Biochemist: What is the target, and where does the binder sit?

Structural biologist: It is a DUF3572 domain-containing protein from Hyphomicrobiales, and the site spans a helical surface and nearby loops. The structures are computed, and every verdict on binding is a prediction drawn from them, not a measurement.

Biochemist: The target reads: MKGPRGMSPEAAEALAIQALSFLAEDSERLTRFFSVTGLDPAGIREASTAPGFLAGVLAYIASDEALATEFIAAASCSPDDIFRAHTALGGQPWEREIP

The starting nanobody reads: QVQLVESGGGLVQAGDSLRLSCAASGRGIIILAMAWFRQAPGKEREFVAAIFLYSDSTYYADSVRGRFTISKDNAKNTVNLRMNSLKSEDTAIYYCAASRSADVSRYSSPEFYDYWGQGTQVTVSS

Backbone model:
């Protein structure tokens, strides 16, 4: 059964970078991302290499149902892939399996 | 479902310090913000402090700014509220709250938060 199997760190990073590119390709998406999260646009390219930032991008997309639907379609992934990648990138503090 | 469990409340004297902790657990839910609210007898629940977990942005009510510090501890999977220079006016039940939204403009609204703990009593005697 594949349900409990995690995503590789490399695949998770790739999906998160794809998510960031998805936001950046549309000026309205990108403007909303900065407006909603309060993040500084000047540092986004450097920030994309930080593990916590990439997990945050996936968390942001997951927090907006319409946005998540668009990303899933664009990336040809599943809603579960977003959560798995988020977990693999160190988003673990709030998504924990019982040991 | 997300479960939030507060700890660290108690009876202290004015001027003392106290640290509250909130442990979050759950599956299939991504939490983007956590906060502390408090409620004194006969009053409405009021915002105390918030932290956005992926940006580390923090926000404070004016009444606690400079005295209280919200922080996260990823190793323990907790969010903490360190309360210094406590006053009798800080006496309240303190609630941990968590949100699935990244919208920083809504941090002080109770409606922004989807999950709530049971609360922990803090009593500051003079």
């Amino acid at each position: 059964m594949k349900g409990p199997r995690g995503m590789s760190p490399e695949a998770a990073e790739a999906l998160a970078i794809q998510a960031l590119s998805f936001l950046a390709e549309d000026s309205e998406r990108l403007t909303r991302f900065f407006s909603v999260t309060g993040l500084d646009p000047a540092g986004i390219r450097e920030a994309s290499t930080a593990p916590g930032f990439l997990a945050g991008v996936l968390a942001y997309i997951a927090s907006d149902e319409a946005l998540a639907t668009e990303f899933i379609a664009a990336a040809s992934c599943s809603p579960d892939d977003i959560f798995r990648a988020h977990t693999a990138l160190g988003g673990q503090p709030w998504e924990r399996e019982i040991p | 479902q997300v479960q939030l469990v507060e700890s660290g409340g108690g009876l202290v004297q004015a001027g003392d310090s106290l640290r509250l902790s909130c442990a979050a657990s759950g599956r299939g839910i991504i939490i983007l913000a956590m906060a502390w609210f408090r409620q004194a007898p006969g009053k409405e629940r009021e915002f105390v402090a918030a932290i956005f977990l992926y940006s580390d942005s923090t926000y404070y009510a004016d009444s606690v700014r400079g005295r209280f510090t919200i922080s996260k501890d990823n190793a323990k999977n907790t969010v903490n509220l360190r309360m210094n220079s406590l006053k009798s006016e800080d006496t309240a039940i303190y609630y941990c709250a968590a949100s699935r939204s990244a919208d920083v403009s809504r941090y002080s609204s109770p409606e922004f938060y989807d999950y709530w703990g049971q609360g922990t009593q803090v009593t500051v005697s003079s």

Numbering is sequential along each chain, not by an antibody scheme. Does the binder change M34->L + L53->R + D103->F help or hurt?

Structural biologist: Binder M34 and L53 rest against target W94, while binder D103 grazes target V36. It is predicted to hurt badly. No reliable pose emerges, and no single mutation can be blamed.

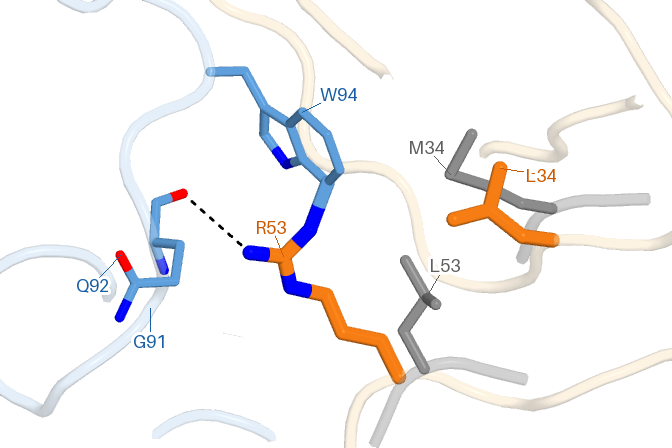
L53->R and M34->L near target G91, Q92 and W94, with old side chains gray, new ones orange and target residues blue. Each close-up shows one of several predicted models, with close polar atoms joined by dashes; the text goes by what most predictions agree on, which may be fewer bonds.

Biochemist: Would L53->K hurt how the binder sticks?

Structural biologist: L53 lies against target W94. Yes, it's predicted to hurt. Lysine touches target P93 and W94, but its charge may suit that nonpolar patch poorly.

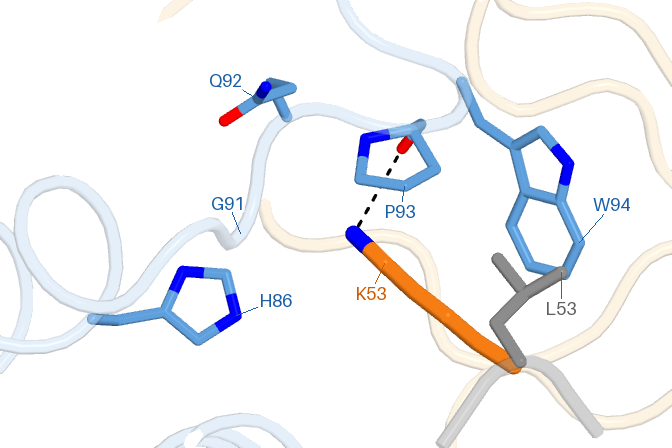
L53->K near target P93 and W94.

Biochemist: Is the G26->A variant going to bind worse?

Structural biologist: G26 shares a backbone hydrogen bond with target R96. No, it should bind better, and it becomes the parent. Alanine trades that bond for contact with target W94, and binder I31 gains a backbone hydrogen bond to target Q92. Replacing flexible glycine may steady CDR1.

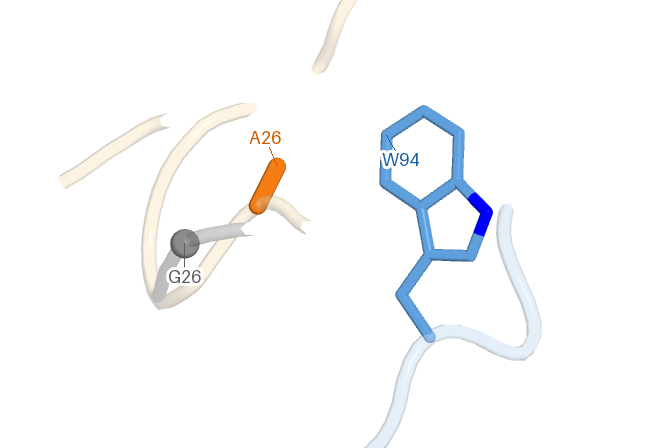
G26->A beside target W94.

Biochemist: Characterise the effect of L32->N.

Structural biologist: L32, in CDR1, contacts target A59. The prediction is favourable, so this mutation is kept too. Asparagine retains the contact and hydrogen-bonds to A59's backbone, which probably explains the gain.

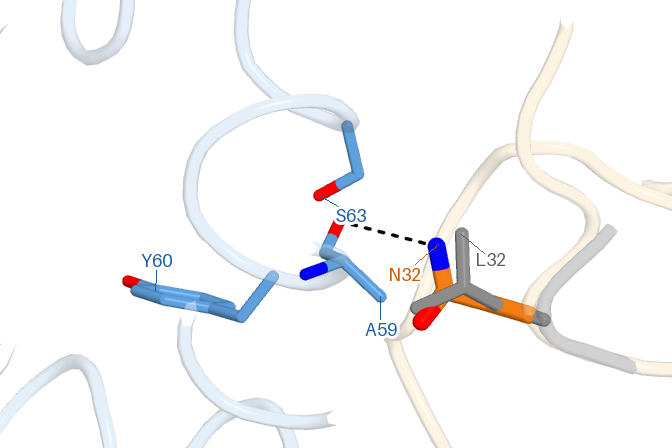
L32->N near target A59, Y60 and S63.

Biochemist: Does N32->P + L53->F + A102->K make a weaker binder?

Structural biologist: N32 bonds to target A59, L53 meets target W94, and A102 skims target V36, T37, Y60 and S63. Yes, a far weaker one is predicted, with no dependable pose. Proline cannot make asparagine's bond, though any of these mutations could be responsible.

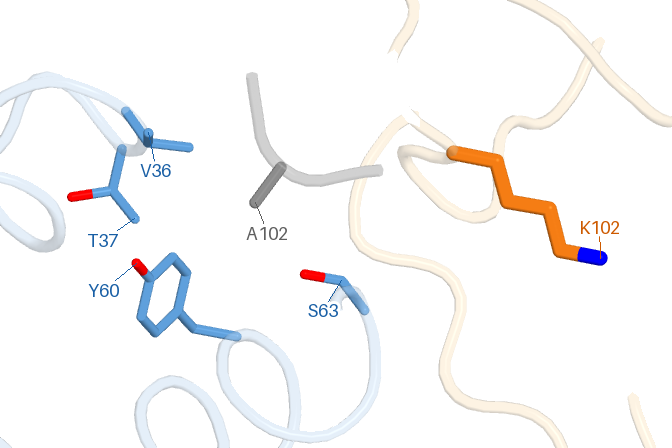
A102->K, laid onto the parent's pose, near target V36, T37, Y60 and S63.

Biochemist: Does R27->H + G28->H + Y54->H bind better?

Structural biologist: R27 brushes target E97 and G28 target F83. Y54 covers target A55, G56, A59 and H86, hydrogen-bonding to H86 and Q92. Yes, predicted binding goes up, making this the parent. H27 grazes target R96, H28 settles against F83, and H54 keeps the A55, G56 and A59 contacts and the H86 bond. The new ring contact may help, but its share isn't isolated.

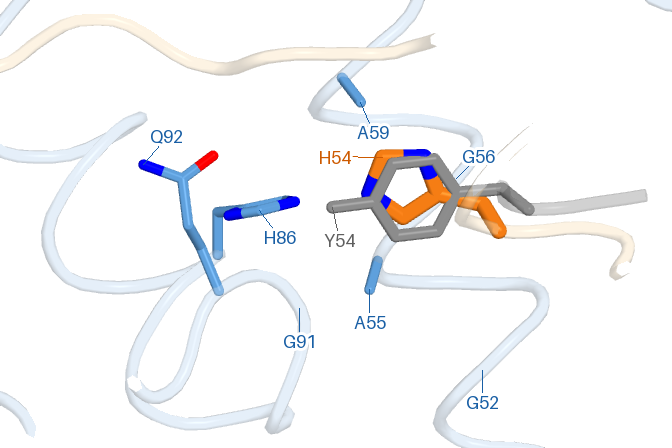
Y54->H near target A55, G56, A59 and H86.

Biochemist: Does I30->Y help or hurt?

Structural biologist: I30, in CDR1, nestles among target A59, F83 and H86. It is predicted to hurt greatly. Tyrosine adds target A62 and a bond to F83's backbone, but binder I31 loses its Q92 bond and binder N32 leaves A59. The bulky ring probably displaces its neighbours.

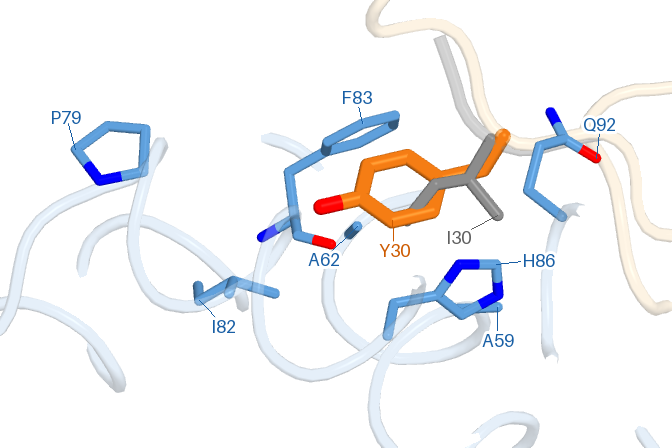
I30->Y near target A59, A62, F83 and H86.

Biochemist: Would I30->W hurt binding?

Structural biologist: The isoleucine again starts against target A59, F83 and H86. Yes, it's predicted to hurt severely. No convincing pose appears; tryptophan may simply be too large.

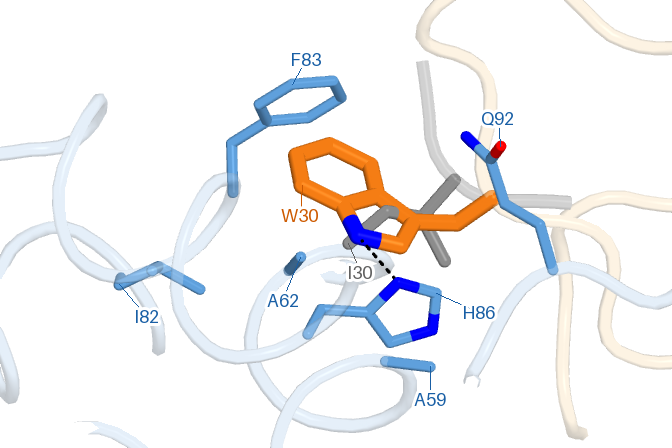
I30->W near target A59, F83 and H86.

Biochemist: Is H54->I going to bind worse?

Structural biologist: H54, in CDR2, lies over target A55, G56 and A59 and bonds to H86. Yes, worse binding is expected. Isoleucine picks up target T37, L39 and Y60, which apparently cannot repay the lost hydrogen bond. Binder N77 also gains target P93, while binder D103 loses V36.

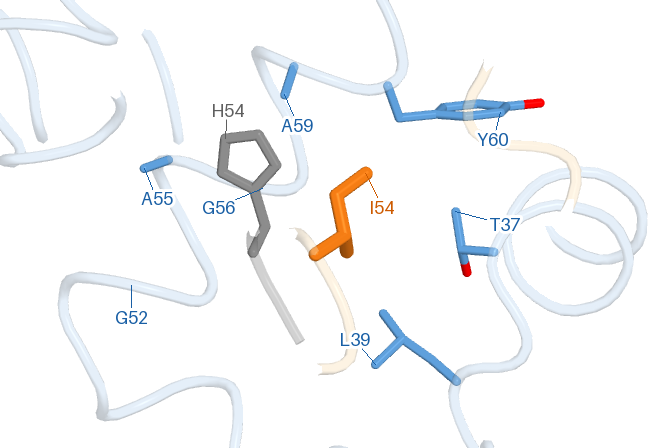
H54->I near target T37, L39, A59 and Y60.

Biochemist: Characterise I29->L + I31->V + N32->D.

Structural biologist: The I29 and I31 backbones bond to target Q92, and N32 to target A59. The prediction is very unfavourable, without a trustworthy pose. Aspartate lacks asparagine's hydrogen-bond donor, one possible cause among these changes.

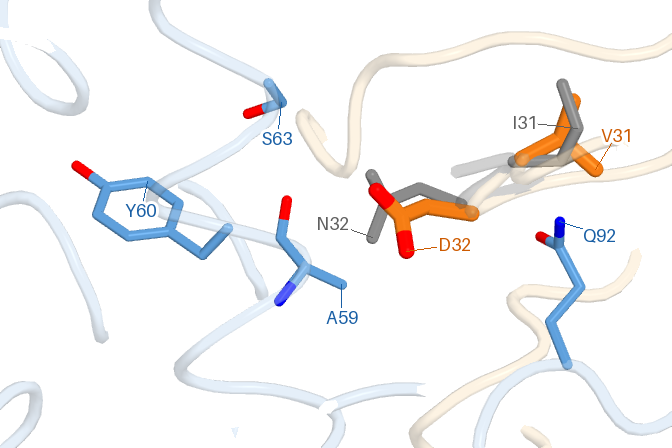
N32->D and I31->V, laid onto the parent's pose, near target A59 and Q92.

Biochemist: Does A26->R + I30->L + S101->N weaken the binder?

Structural biologist: A26 now only skims target Q92 and W94, I30 contacts target A59, F83 and H86, and S101 grazes target S63. Yes, it is computed to be much weaker. Arginine finds no stable partner, leucine adds target A62, and asparagine stays marginal. Binder I29 and I31 lose their Q92 bonds and binder H54 loses A59, suggesting the loops shift.

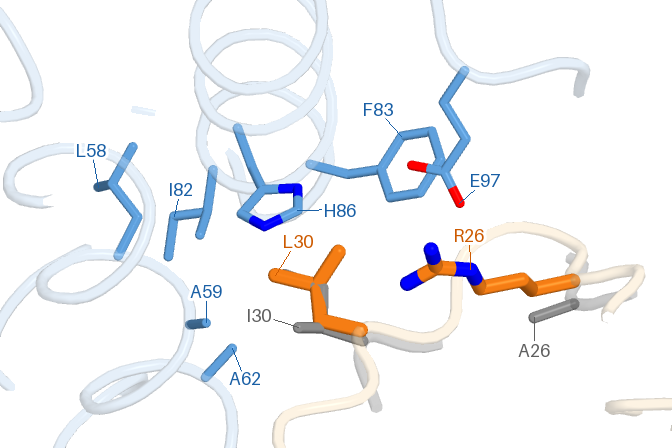
I30->L and A26->R near target A59, F83, H86 and E97.

Biochemist: Does H28->G + N32->L + H54->L improve binding?

Structural biologist: H28 leans on target F83, while N32 and H54 bond to target A59 and H86 respectively. No, predicted binding falls sharply, and the pose is uncertain. Removing a ring contact and both polar side chains together plausibly costs too much.

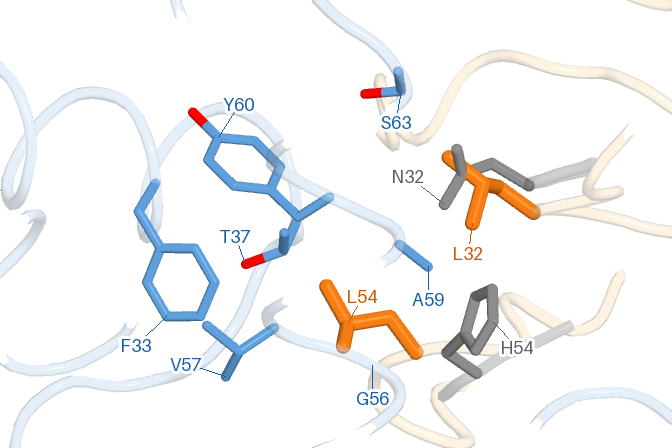
H54->L and N32->L near target G56, A59 and Y60.

Biochemist: Does I30->L alone help or hurt?

Structural biologist: I30 sits among target A59, F83 and H86. It hurts in the prediction. Leucine also reaches target A62 and Q92, and binder S25 gains target I98, but binder H54 loses A59. Leucine is the same size as isoleucine, so branching seems to matter.

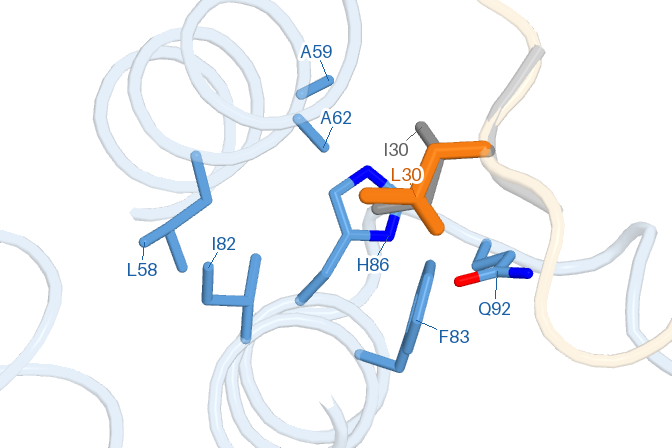
I30->L near target A59, A62, F83 and H86.

Biochemist: Would I30->M hurt how it sticks?

Structural biologist: The starting partners are again target A59, F83 and H86. Yes, a large loss is predicted. Methionine extends to target A62 and I82, binder H27 bonds to target E97, and binder N77 meets target P93. Yet binder H54 loses A59, perhaps nudged away by the longer chain.

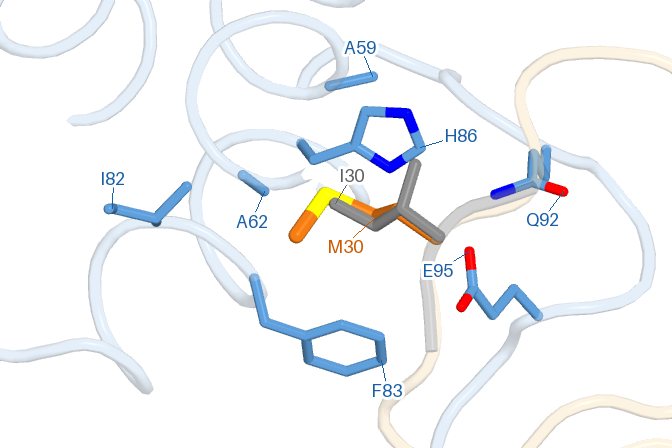
I30->M near target A62, I82, F83 and H86.

Biochemist: Is I30->F going to bind worse?

Structural biologist: It replaces the same isoleucine against target A59, F83 and H86. Yes, far worse, by prediction. Phenylalanine adds target A62 and I82, while binder I29 loses its Q92 bond and binder H54 loses A59. Crowding is the likely reason.

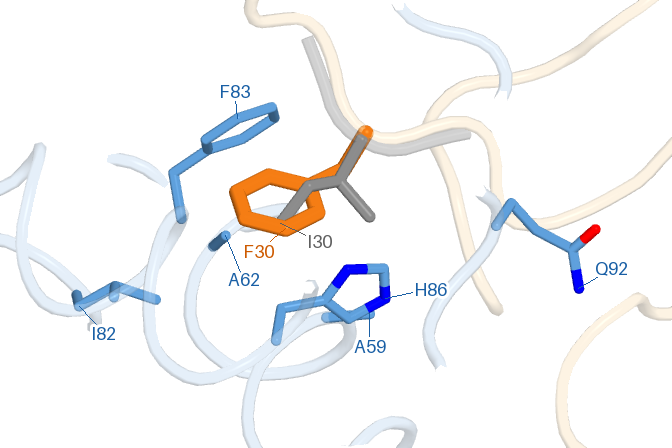
I30->F near target A62, I82, F83 and H86.

Biochemist: Characterise the effect of A102->G.

Structural biologist: A102, in CDR3, lightly touches target V36, T37, Y60 and S63. Unfavourable: predicted binding suffers. Glycine brushes only V36 and T37. Such faint contacts explain little, though the loop may loosen.

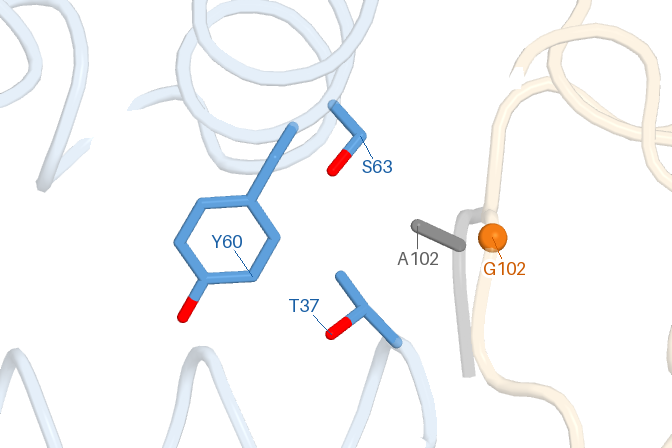
A102->G near target T37, Y60 and S63.

Biochemist: Does H27->E make a weaker binder?

Structural biologist: H27 just grazes target R96. Not weaker, about equivalent in the prediction, so the parent stays. Glutamate contacts target I98, but the position seems peripheral.

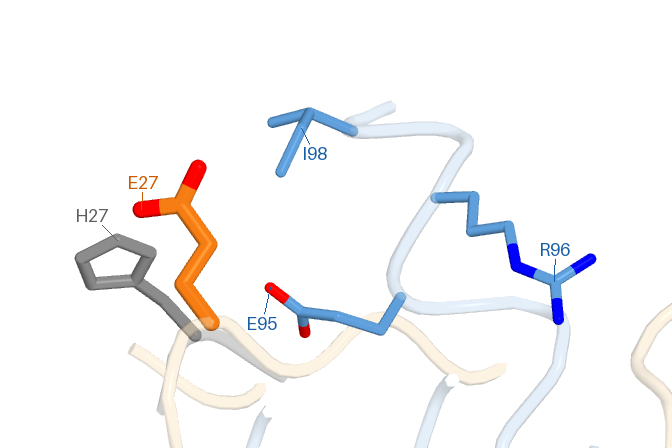
H27->E near target E95, R96 and I98.

Biochemist: Does S101->N make it bind better?

Structural biologist: S101 hardly reaches target S63. No, predicted binding stays about the same, and the mutation isn't kept. Binder S55 gains target L39, but asparagine still only brushes S63, probably too lightly to matter.

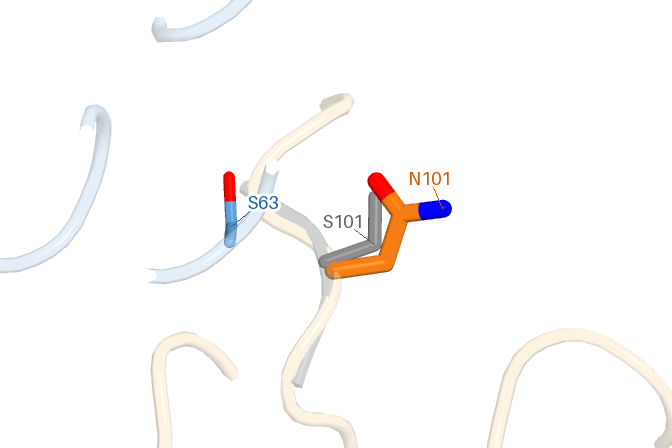
S101->N beside target S63.

Biochemist: Which design comes out best?

Structural biologist: The one carrying G26->A + R27->H + G28->H + L32->N + Y54->H. It has a confidently modelled interface and is predicted to bind far better than the start. It reads: QVQLVESGGGLVQAGDSLRLSCAASAHHIIINAMAWFRQAPGKEREFVAAIFLHSDSTYYADSVRGRFTISKDNAKNTVNLRMNSLKSEDTAIYYCAASRSADVSRYSSPEFYDYWGQGTQVTVSS

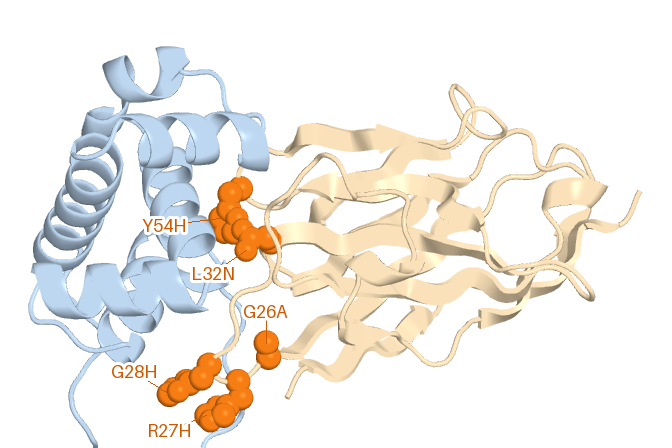
The final complex, with the target pale blue, the binder pale orange and side chains that differ from the start as orange spheres.

Biochemist: What does this target want from a binder?

Structural biologist: The predictions favour a closely fitted CDR1, with isoleucine at binder position 30 against target A59, F83 and H86. Around it they favour polar partners: binder N32 for the target A59 backbone, binder H54 for target H86, and the binder I29 and I31 backbones for target Q92. Alanine beats glycine at binder positions 26 and 102, and binder H28 contacts target F83, though its own benefit is untested. Framework A24, N74 and N77 hold the target loop at P93 and W94, while CDR3's D103 and V104 hold the target helix at V36 and T37.

Binder positions 27 and 101 look tolerant. The predictions argue against larger or differently branched residues at 30, lysine at 53 and isoleucine at 54. Extra contacts seem a poor trade when they dislodge the neighbouring ones.